The target is the bacterial glycine cleavage system H protein, and the binder is a nanobody.

Target sequence, numbered sequentially from its first residue: MKVYYTKTDEYVKVDGDTAIVGITEYAQHHLGDIIFVDKIAVGKQVKKEGILTAIESVKAATDVFSPVSGEITEFNENVSKTPAIINQSAEGDGWIAKIKLANPGEVNSLLSPEDYSKIHAE

Starting nanobody, numbered the same way: QVQLQESGGGLVQAGGSLRLSCAASGSDFSSLIMGWYRQAPGKQRELVAVIQGTRTVYADSVKGRFTISRDNAKNTVYLQMDSLRPEDTAVYYCNAAAPFPRPAEYWGQGTQVTVSS

In silico complex, binder last:
Amino acid sequence: MKVYYTKTDEYVKVDGDTAIVGITEYAQHHLGDIIFVDKIAVGKQVKKEGILTAIESVKAATDVFSPVSGEITEFNENVSKTPAIINQSAEGDGWIAKIKLANPGEVNSLLSPEDYSKIHAE
Amino acid sequence: QVQLQESGGGLVQAGGSLRLSCAASGSDFSSLIMGWYRQAPGKQRELVAVIQGTRTVYADSVKGRFTISRDNAKNTVYLQMDSLRPEDTAVYYCNAAAPFPRPAEYWGQGTQVTVSS
């Protein structure tokens, strides 16, 4: 899988025409304890930079934006049941949605892991 | 809300230089991640440069030729484009992003850059 990052602290892991989306370790660290993740309907169409879902922590409620356009093929029910999984493993078991890509070229505007790390240095 | 206004686009001969400006309003500019993106006809929008604080990132195709900078006193981000090539022809967009916990992203309307051979 190839990994890309947004400036709004989402990640996307791409394998062919499928993608796995969540929030970054940086984002969960700055949000604090996550207490709610809004469910996403399978089959929903999303656009790059459109709202994917909403999450709430002890510090804030915030929107999660989609890094890519496509169709939601899976929602991780585990993060709805136990949102703390995102705090424990944001970029692993804490994934939020799987998307069938409508436009793979959209990754051209996203950040590589190296570039994302450089922007958040310190 | 952040509003972005680009300026400085135009027609330039290959090998020439151009400086783009993007004025930002309505937010704490110094905390924003600022960037320049471009889109040529029939192509996907691509990252050109991003700046947060003093940290900068460039697309490989522009390294050594383009420089992003910011002036927090003027709420302005710049893109100095040197050694321009016809393949740099595109609409250039200014972008601002606010980080967590209140993430947001804002786009300018774009400014055309045309590099003639």

Nobody has measured binding here: the structures and the effects I describe are all computed, the output of a structure prediction model.

The first mutant carries Phe100→Trp + Pro103→Leu, both in CDR3 of the binder. If these two substitutions are made, predicted binding to the target is likely to be much poorer than with the starting design, which stays the current lead. In that lead, Phe100 packs against the target's Thr8, Asp9, Ala27, Leu31 and Thr62, while Pro103 rests on Thr8 and Phe65. In the mutant, the model finds no binding pose it trusts, so there are no new contacts to read. Trp is larger than Phe, and the space around Ala27 and Leu31 may not accept it, but the pair was made together and I can't divide the blame.

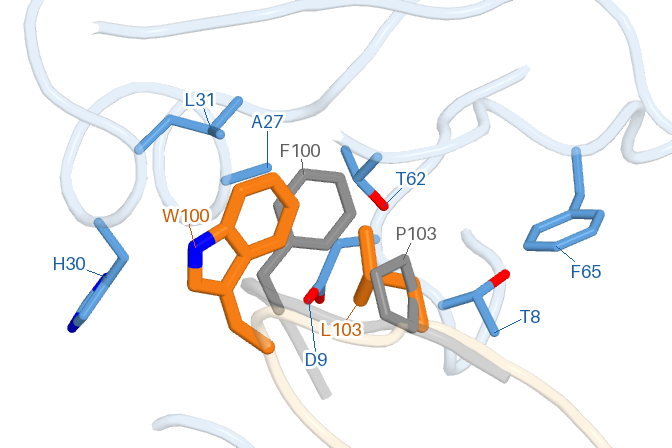
Close-up of Phe100→Trp + Pro103→Leu near the target's Thr8, Asp9, Ala27, His30, Leu31, Thr62 and Phe65, with the old side chains in gray, the new ones in orange and the target's residues in blue. In every panel, a dashed line is a polar contact in that particular model; the discussion ignores those that don't recur across predictions.

Next is a single substitution in CDR1, Ile33→Val. For the log: Ile33→Val, binder likely much looser than the current lead, by prediction. The lead is unchanged. Ile33 packs on the target's Lys7, and in the mutant that contact can't be assigned, because the predicted complex is no longer dependable. Val is only slightly smaller than Ile and just as nonpolar. The contacts don't explain why so small a trim should cost so much.

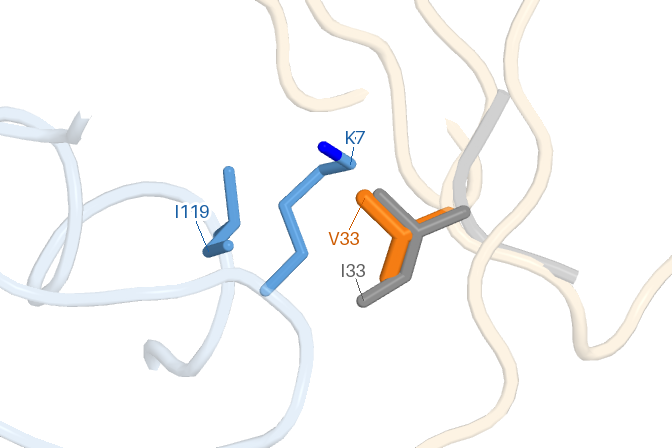
Close-up of Ile33→Val beside the target's Lys7 and Ile119.

The same position comes up again, now with a CDR3 partner: Ile33→Ala + Asn95→Gly. As long as both substitutions are included, the binder is predicted to underperform the current lead by a wide margin, so neither is kept. Before the change, Ile33 packs on Lys7 of the target and Asn95 hydrogen-bonds to that same lysine. Ala has much less side chain to pack with, and Gly has none to offer a hydrogen bond. Losing both holds on Lys7 may be what hurts, though this mutant can't say which loss matters more, and the model doesn't commit to a pose for it.

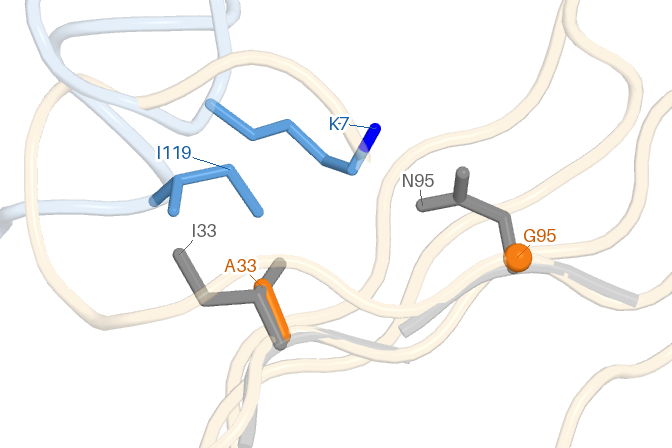
Close-up of Ile33→Ala + Asn95→Gly, with the mutant laid onto the earlier design's pose, near the target's Lys7 and Ile119.

Now three at once: Val50→Tyr in CDR2, with Ala98→Val + Ala104→Gln in CDR3. One would expect this mutant, compared with the current lead, to bind the target far more weakly, again as a prediction. The lead carries on as it was. In it, Val50 packs on the target's Lys7 and Ile119. Ala98 makes only light contact with Thr8, and Ala104 lightly meets Thr8 and Phe65. All three replacements are bigger than what they replace, and a close-fitting surface may have no room for them. With no reliable pose, that remains a guess, and no one substitution can be singled out.

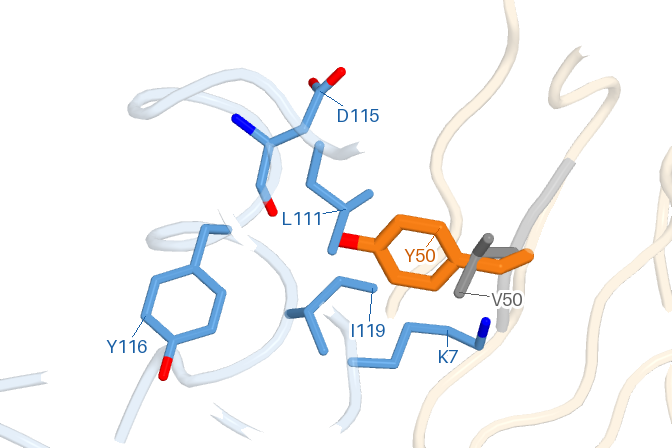
Close-up of Val50→Tyr, Ala98→Val and Ala104→Gln, with the mutant laid onto the earlier design's pose, near the target's Lys7, Leu111, Asp115, Tyr116 and Ile119.

The next mutant combines Val57→Ala in CDR2 with Phe100→Met + Ala104→Gly in CDR3. Of the two, the current lead and this mutant, the better predicted binder of the target is the mutant, and all three substitutions carry forward. Yet several contacts go. Residue 57 keeps its packing on Asp115 but gives up Lys118 and Ile119. Elsewhere on the binder, Leu47 lets go of Leu111, Val50 of Lys7, and the backbone of Thr56 loses its hydrogen bond to Lys118. The gain appears at position 100. Met100 still packs on Asp9, Ala27 and Leu31, gives up Thr8 and Thr62, and adds Ile23 plus a backbone hydrogen bond to Asp9. Position 104 touches Thr8 and Phe65 lightly both before and after. A nonpolar side chain without an aromatic ring may suit this patch better, but the three changes arrived together.

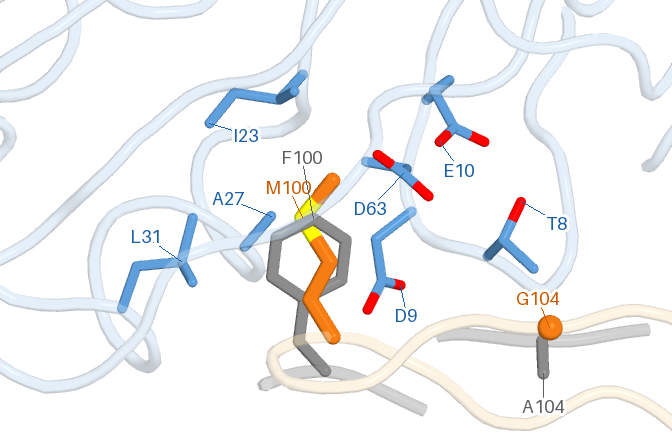
Close-up of Phe100→Met + Ala104→Gly near the target's Thr8, Asp9, Glu10, Ile23, Ala27, Leu31 and Asp63.

One substitution now, late in CDR3: Glu105→Ser. As a result of it, predicted affinity increases, and Ser105 joins the lead. Glu105 forms a salt bridge with the target's Lys7, but it also sits against Glu49, another negative charge. Ser105 gives up the salt bridge and makes a hydrogen bond to Glu49 instead. The likely reading is that relieving the repulsion from Glu49 is worth more than the attraction to Lys7.

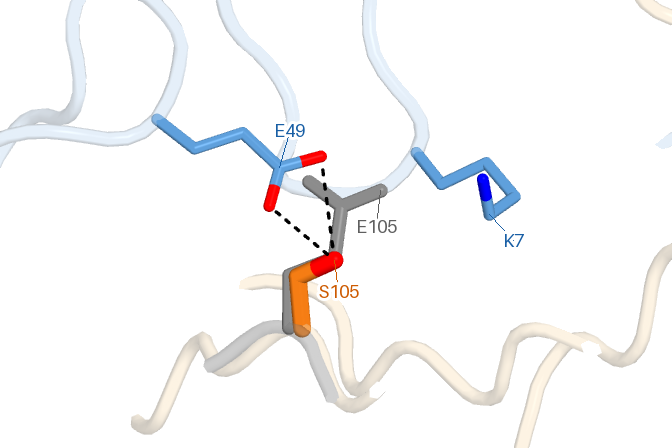
Close-up of Glu105→Ser beside the target's Lys7 and Glu49.

Staying in CDR3, the next mutant has Pro99→Gly + Pro103→Gly. If both are made, binding to the target is likely to be better, according to the prediction, and both stay in. Residue 99 brushes Lys7, Thr8 and Asp9 with either side chain. Pro103 packs on Thr8 and Phe65, whereas Gly103 keeps only a light touch on Phe65. The gains are at their neighbors: Met100 now also packs on Glu10 and Val64, and Pro101 packs on Ala60. Gly is more flexible than Pro, so the loop may settle more closely onto the target, although the two positions aren't separated here.

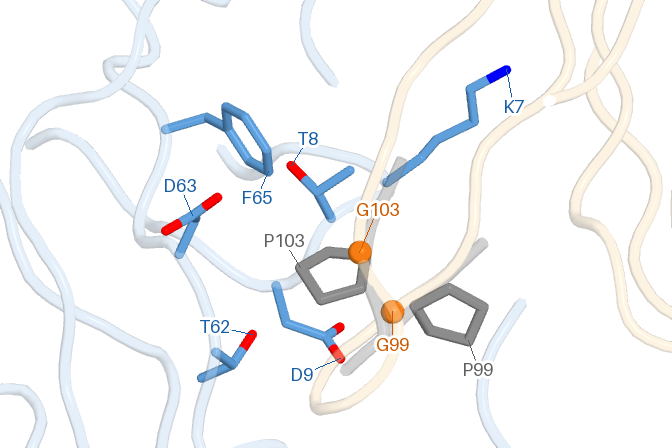
Close-up of Pro99→Gly + Pro103→Gly near the target's Lys7, Thr8, Asp9, Thr62, Asp63 and Phe65.

Over to CDR2, for Gln52→Trp. Log entry: Gln52→Trp, binder likely far looser than the current lead, as modelled. Gln52 stays. It packs on the target's Ile119 and hydrogen-bonds to His120, so it does both a nonpolar and a polar job. Trp is much bulkier and less polar, and it may fit poorly where Gln sits snugly. The model gives no pose firm enough to show where the ring would go.

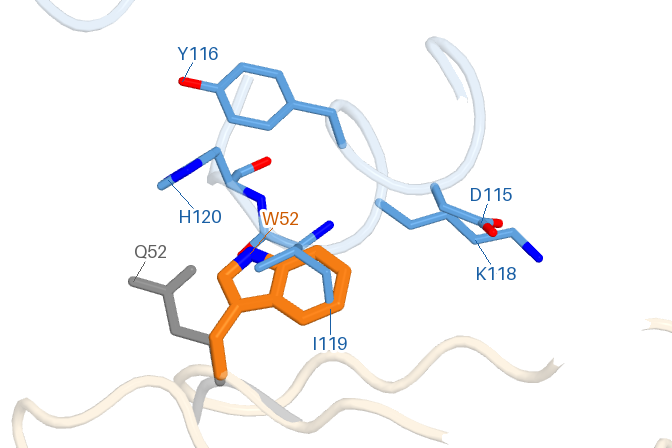
Close-up of Gln52→Trp, with the mutant laid onto the earlier design's pose, near the target's Asp115, Tyr116, Lys118, Ile119 and His120.

Position 100 returns, this time alone: Met100→Phe. As long as this substitution is included, the binder is predicted to fall far behind the current lead, so Met100 remains. In the lead, Met100 packs on Asp9, Glu10, Ile23, Ala27, Leu31, Thr62 and Val64, and its backbone hydrogen-bonds to Asp9. Phe is nonpolar too, so lost greasiness is not the issue. Its rigid aromatic ring is the likelier problem in the present loop, though the mutant's own contacts can't be read with confidence.

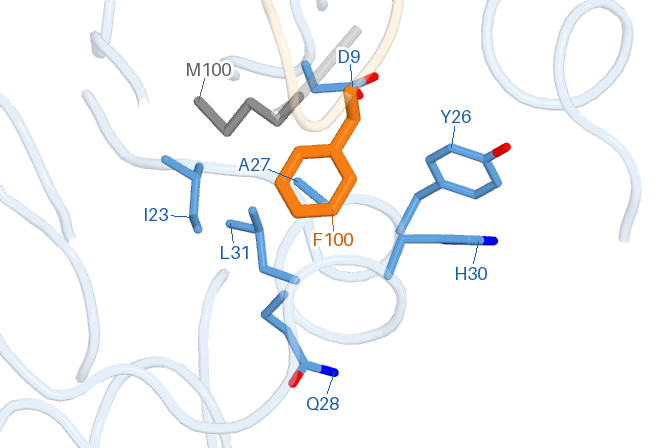
Close-up of Met100→Phe, with the mutant laid onto the earlier design's pose, near the target's Asp9, Ile23, Tyr26, Ala27, Gln28, His30 and Leu31.

Next door is Pro101→Glu. One would expect this mutant, compared with the current lead, to bind the target much more weakly, on the model's account. Pro101 is kept. It packs on the target's Leu31 and Ala60, and its backbone hydrogen-bonds to Thr62. Glu would place a negative charge where a nonpolar side chain now meets nonpolar neighbors, which is a plausible reason for the drop. No trustworthy pose comes back to test it.

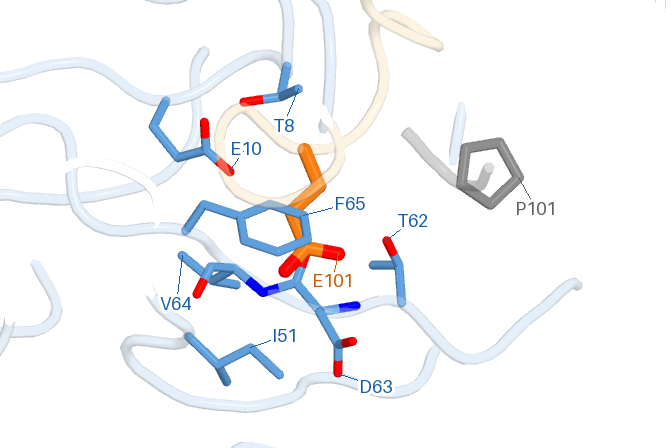
Close-up of Pro101→Glu, with the mutant laid onto the earlier design's pose, near the target's Thr8, Glu10, Ile51, Thr62, Asp63, Val64 and Phe65.

Three CDR3 substitutions follow: Ala98→Trp + Met100→Val + Pro101→Val. Of the two, the current lead and this mutant, the better predicted binder is the current lead, by a long way. Ala98 lightly touches the target's Lys7 and Thr8, where Trp would be far larger. Met100 has its broad packing from Asp9 to Val64, and the shorter Val probably can't cover as much of it. Pro101 packs on Leu31 and Ala60. The model can't place this loop convincingly, and the three effects can't be pulled apart.

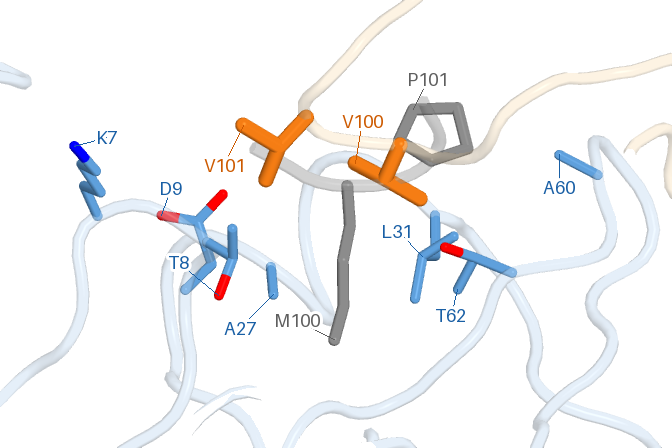
Close-up of Met100→Val + Pro101→Val near the target's Lys7, Thr8, Asp9, Ala27, Leu31, Ala60 and Thr62.

Another triple: Ile33→Leu in CDR1, Ile51→Thr in CDR2 and Ala98→Tyr in CDR3. As a result of these, predicted affinity decreases sharply, and the lead is untouched. Ile33 now packs on both Lys7 and Ile119 of the target. Ile51 has no steady contact with the target, and Ala98 only grazes Lys7 and Thr8. Tyr is much larger than Ala and may crowd that spot. Still, the predicted complex is too uncertain to assign the loss to any one of them.

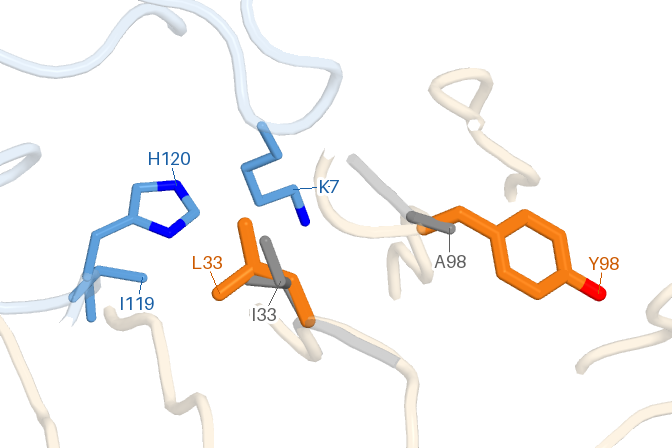
Close-up of Ile33→Leu and Ala98→Tyr, with the mutant laid onto the earlier design's pose, near the target's Lys7, Ile119 and His120.

Now Asn95→Asp + Gly103→Phe, both in CDR3. If these are made, binding to the target is likely to be much poorer, the prediction says, and neither is adopted. This time there are contacts to read. Asn95's hydrogen bond to the target's Lys7 becomes a salt bridge from Asp95, which looks like a gain on paper. Phe103 touches Phe65 only lightly, just as Gly103 does. Meanwhile Ser105 loses its hydrogen bond to Glu49, and the binder's Lys63 comes near the target's Lys118, like charge to like. Those losses point the right way but hardly account for so large a drop.

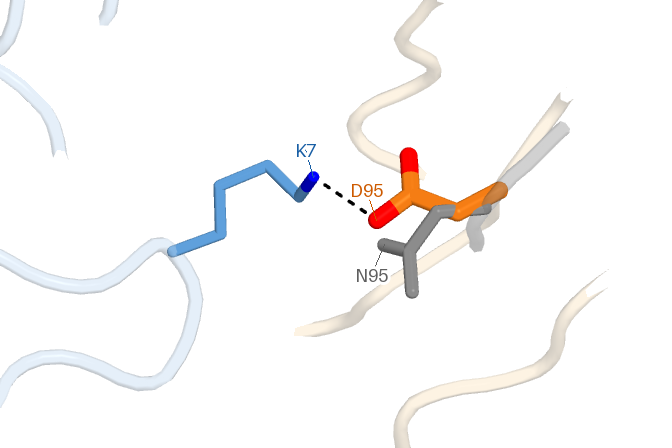
Close-up of Asn95→Asp beside the target's Lys7.

The next pair is Arg55→Tyr in CDR2 + Asn95→Trp in CDR3. For the log again: Arg55→Tyr + Asn95→Trp, binder likely much looser than the current lead, in the model's estimate. Both original residues stay. Arg55 packs on the target's Ile119 and Ala121, and Asn95 hydrogen-bonds to Lys7. Trp is far bulkier than Asn and may not fit beside Lys7. The pose is unsettled, however, and this mutant alone can't tell us which position is responsible.

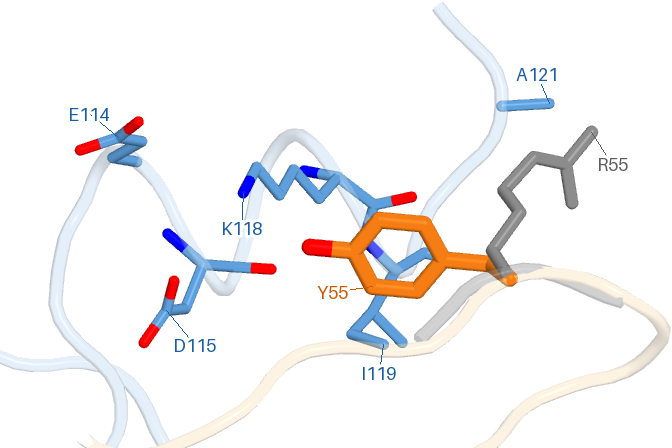
Close-up of Arg55→Tyr, with the mutant laid onto the earlier design's pose, near the target's Glu114, Asp115, Lys118, Ile119 and Ala121.

Arg55 again, on its own: Arg55→Gly. As long as this substitution is included, the binder is predicted to track the current lead closely. With no clear advantage, it isn't carried forward. The packing on Ile119 and Ala121 shrinks to a light touch on Lys118 and Ile119. In exchange, the binder's Val50 packs on Lys7, while its Lys63 comes near Lys118 with the same charge. The likely inference is that the Arg55 side chain contributes little in this lead.

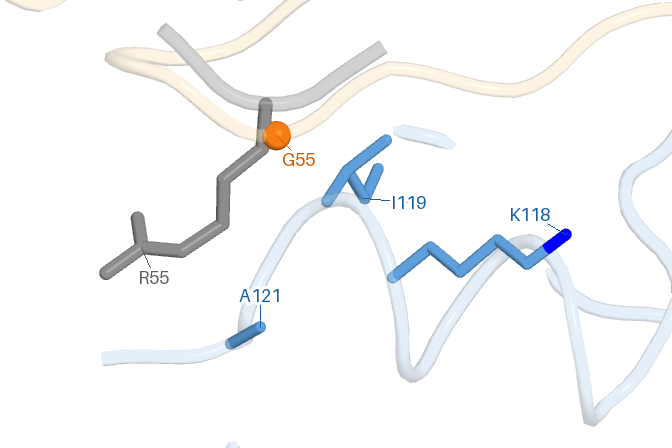
Close-up of Arg55→Gly near the target's Lys118, Ile119 and Ala121.

Back to position 105, with Ser105→Arg. One would expect this mutant, compared with the current lead, to bind the target far more weakly, as computed, so Ser105 holds its place. Ser105 hydrogen-bonds to the target's Glu49. Arg has the opposite charge to Glu49, which sounds attractive, but it is much larger and shares its positive charge with nearby Lys7. Either could be the trouble, and without a dependable pose we can't choose.

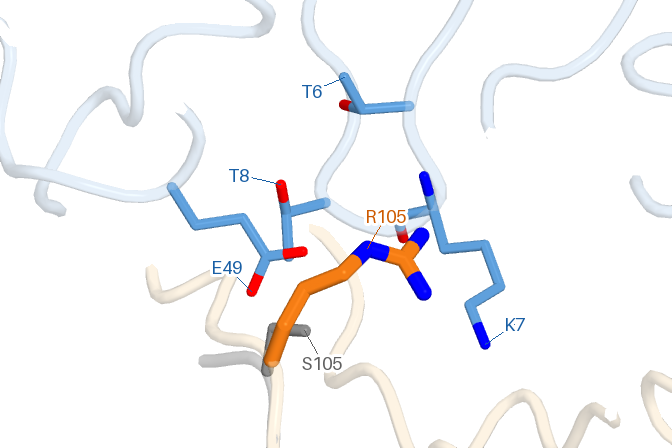
Close-up of Ser105→Arg, with the mutant laid onto the earlier design's pose, near the target's Thr6, Lys7, Thr8 and Glu49.

That leaves the lead with Val57→Ala, Pro99→Gly, Phe100→Met, Pro103→Gly, Ala104→Gly and Glu105→Ser as the overall best, predicted to bind far better than the starting design.

Final nanobody sequence: QVQLQESGGGLVQAGGSLRLSCAASGSDFSSLIMGWYRQAPGKQRELVAVIQGTRTAYADSVKGRFTISRDNAKNTVYLQMDSLRPEDTAVYYCNAAAGMPRGGSYWGQGTQVTVSS

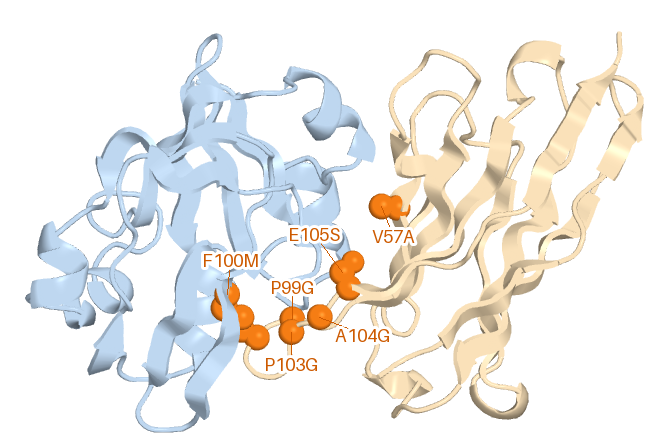
The whole final complex, with the target in pale blue, the binder in pale orange and the side chains that differ from the start as orange spheres.

So what does this target want from a binder? The predictions favor a CDR3 whose residue 100 is nonpolar, fairly long and not aromatic, reaching Ile23, Ala27, Leu31 and Val64. Met does this. Phe in its place is predicted to be much worse, and Trp and Val fare badly too, though each of those came with other changes. Beside it, Pro101 suits Leu31 and Ala60, and a charge there is best avoided. Gly at 99 and 103 goes with better predicted binding as a pair.

Around Lys7, the predictions favor keeping Ile33: even Val is predicted to cost a great deal. Asn95 looks worth keeping for its hydrogen bond, but every test of it had a partner. Near Glu49, a small, polar, uncharged residue such as Ser105 is favored over either Glu or Arg.

On the CDR2 side, Gln52 suits Ile119 and His120, and Trp does not. Position 55 looks tolerant, since Gly does about as well as Arg there. Large residues at 50 and 98 appeared only in mutants predicted to be much worse, always in company, so caution is wiser than a rule.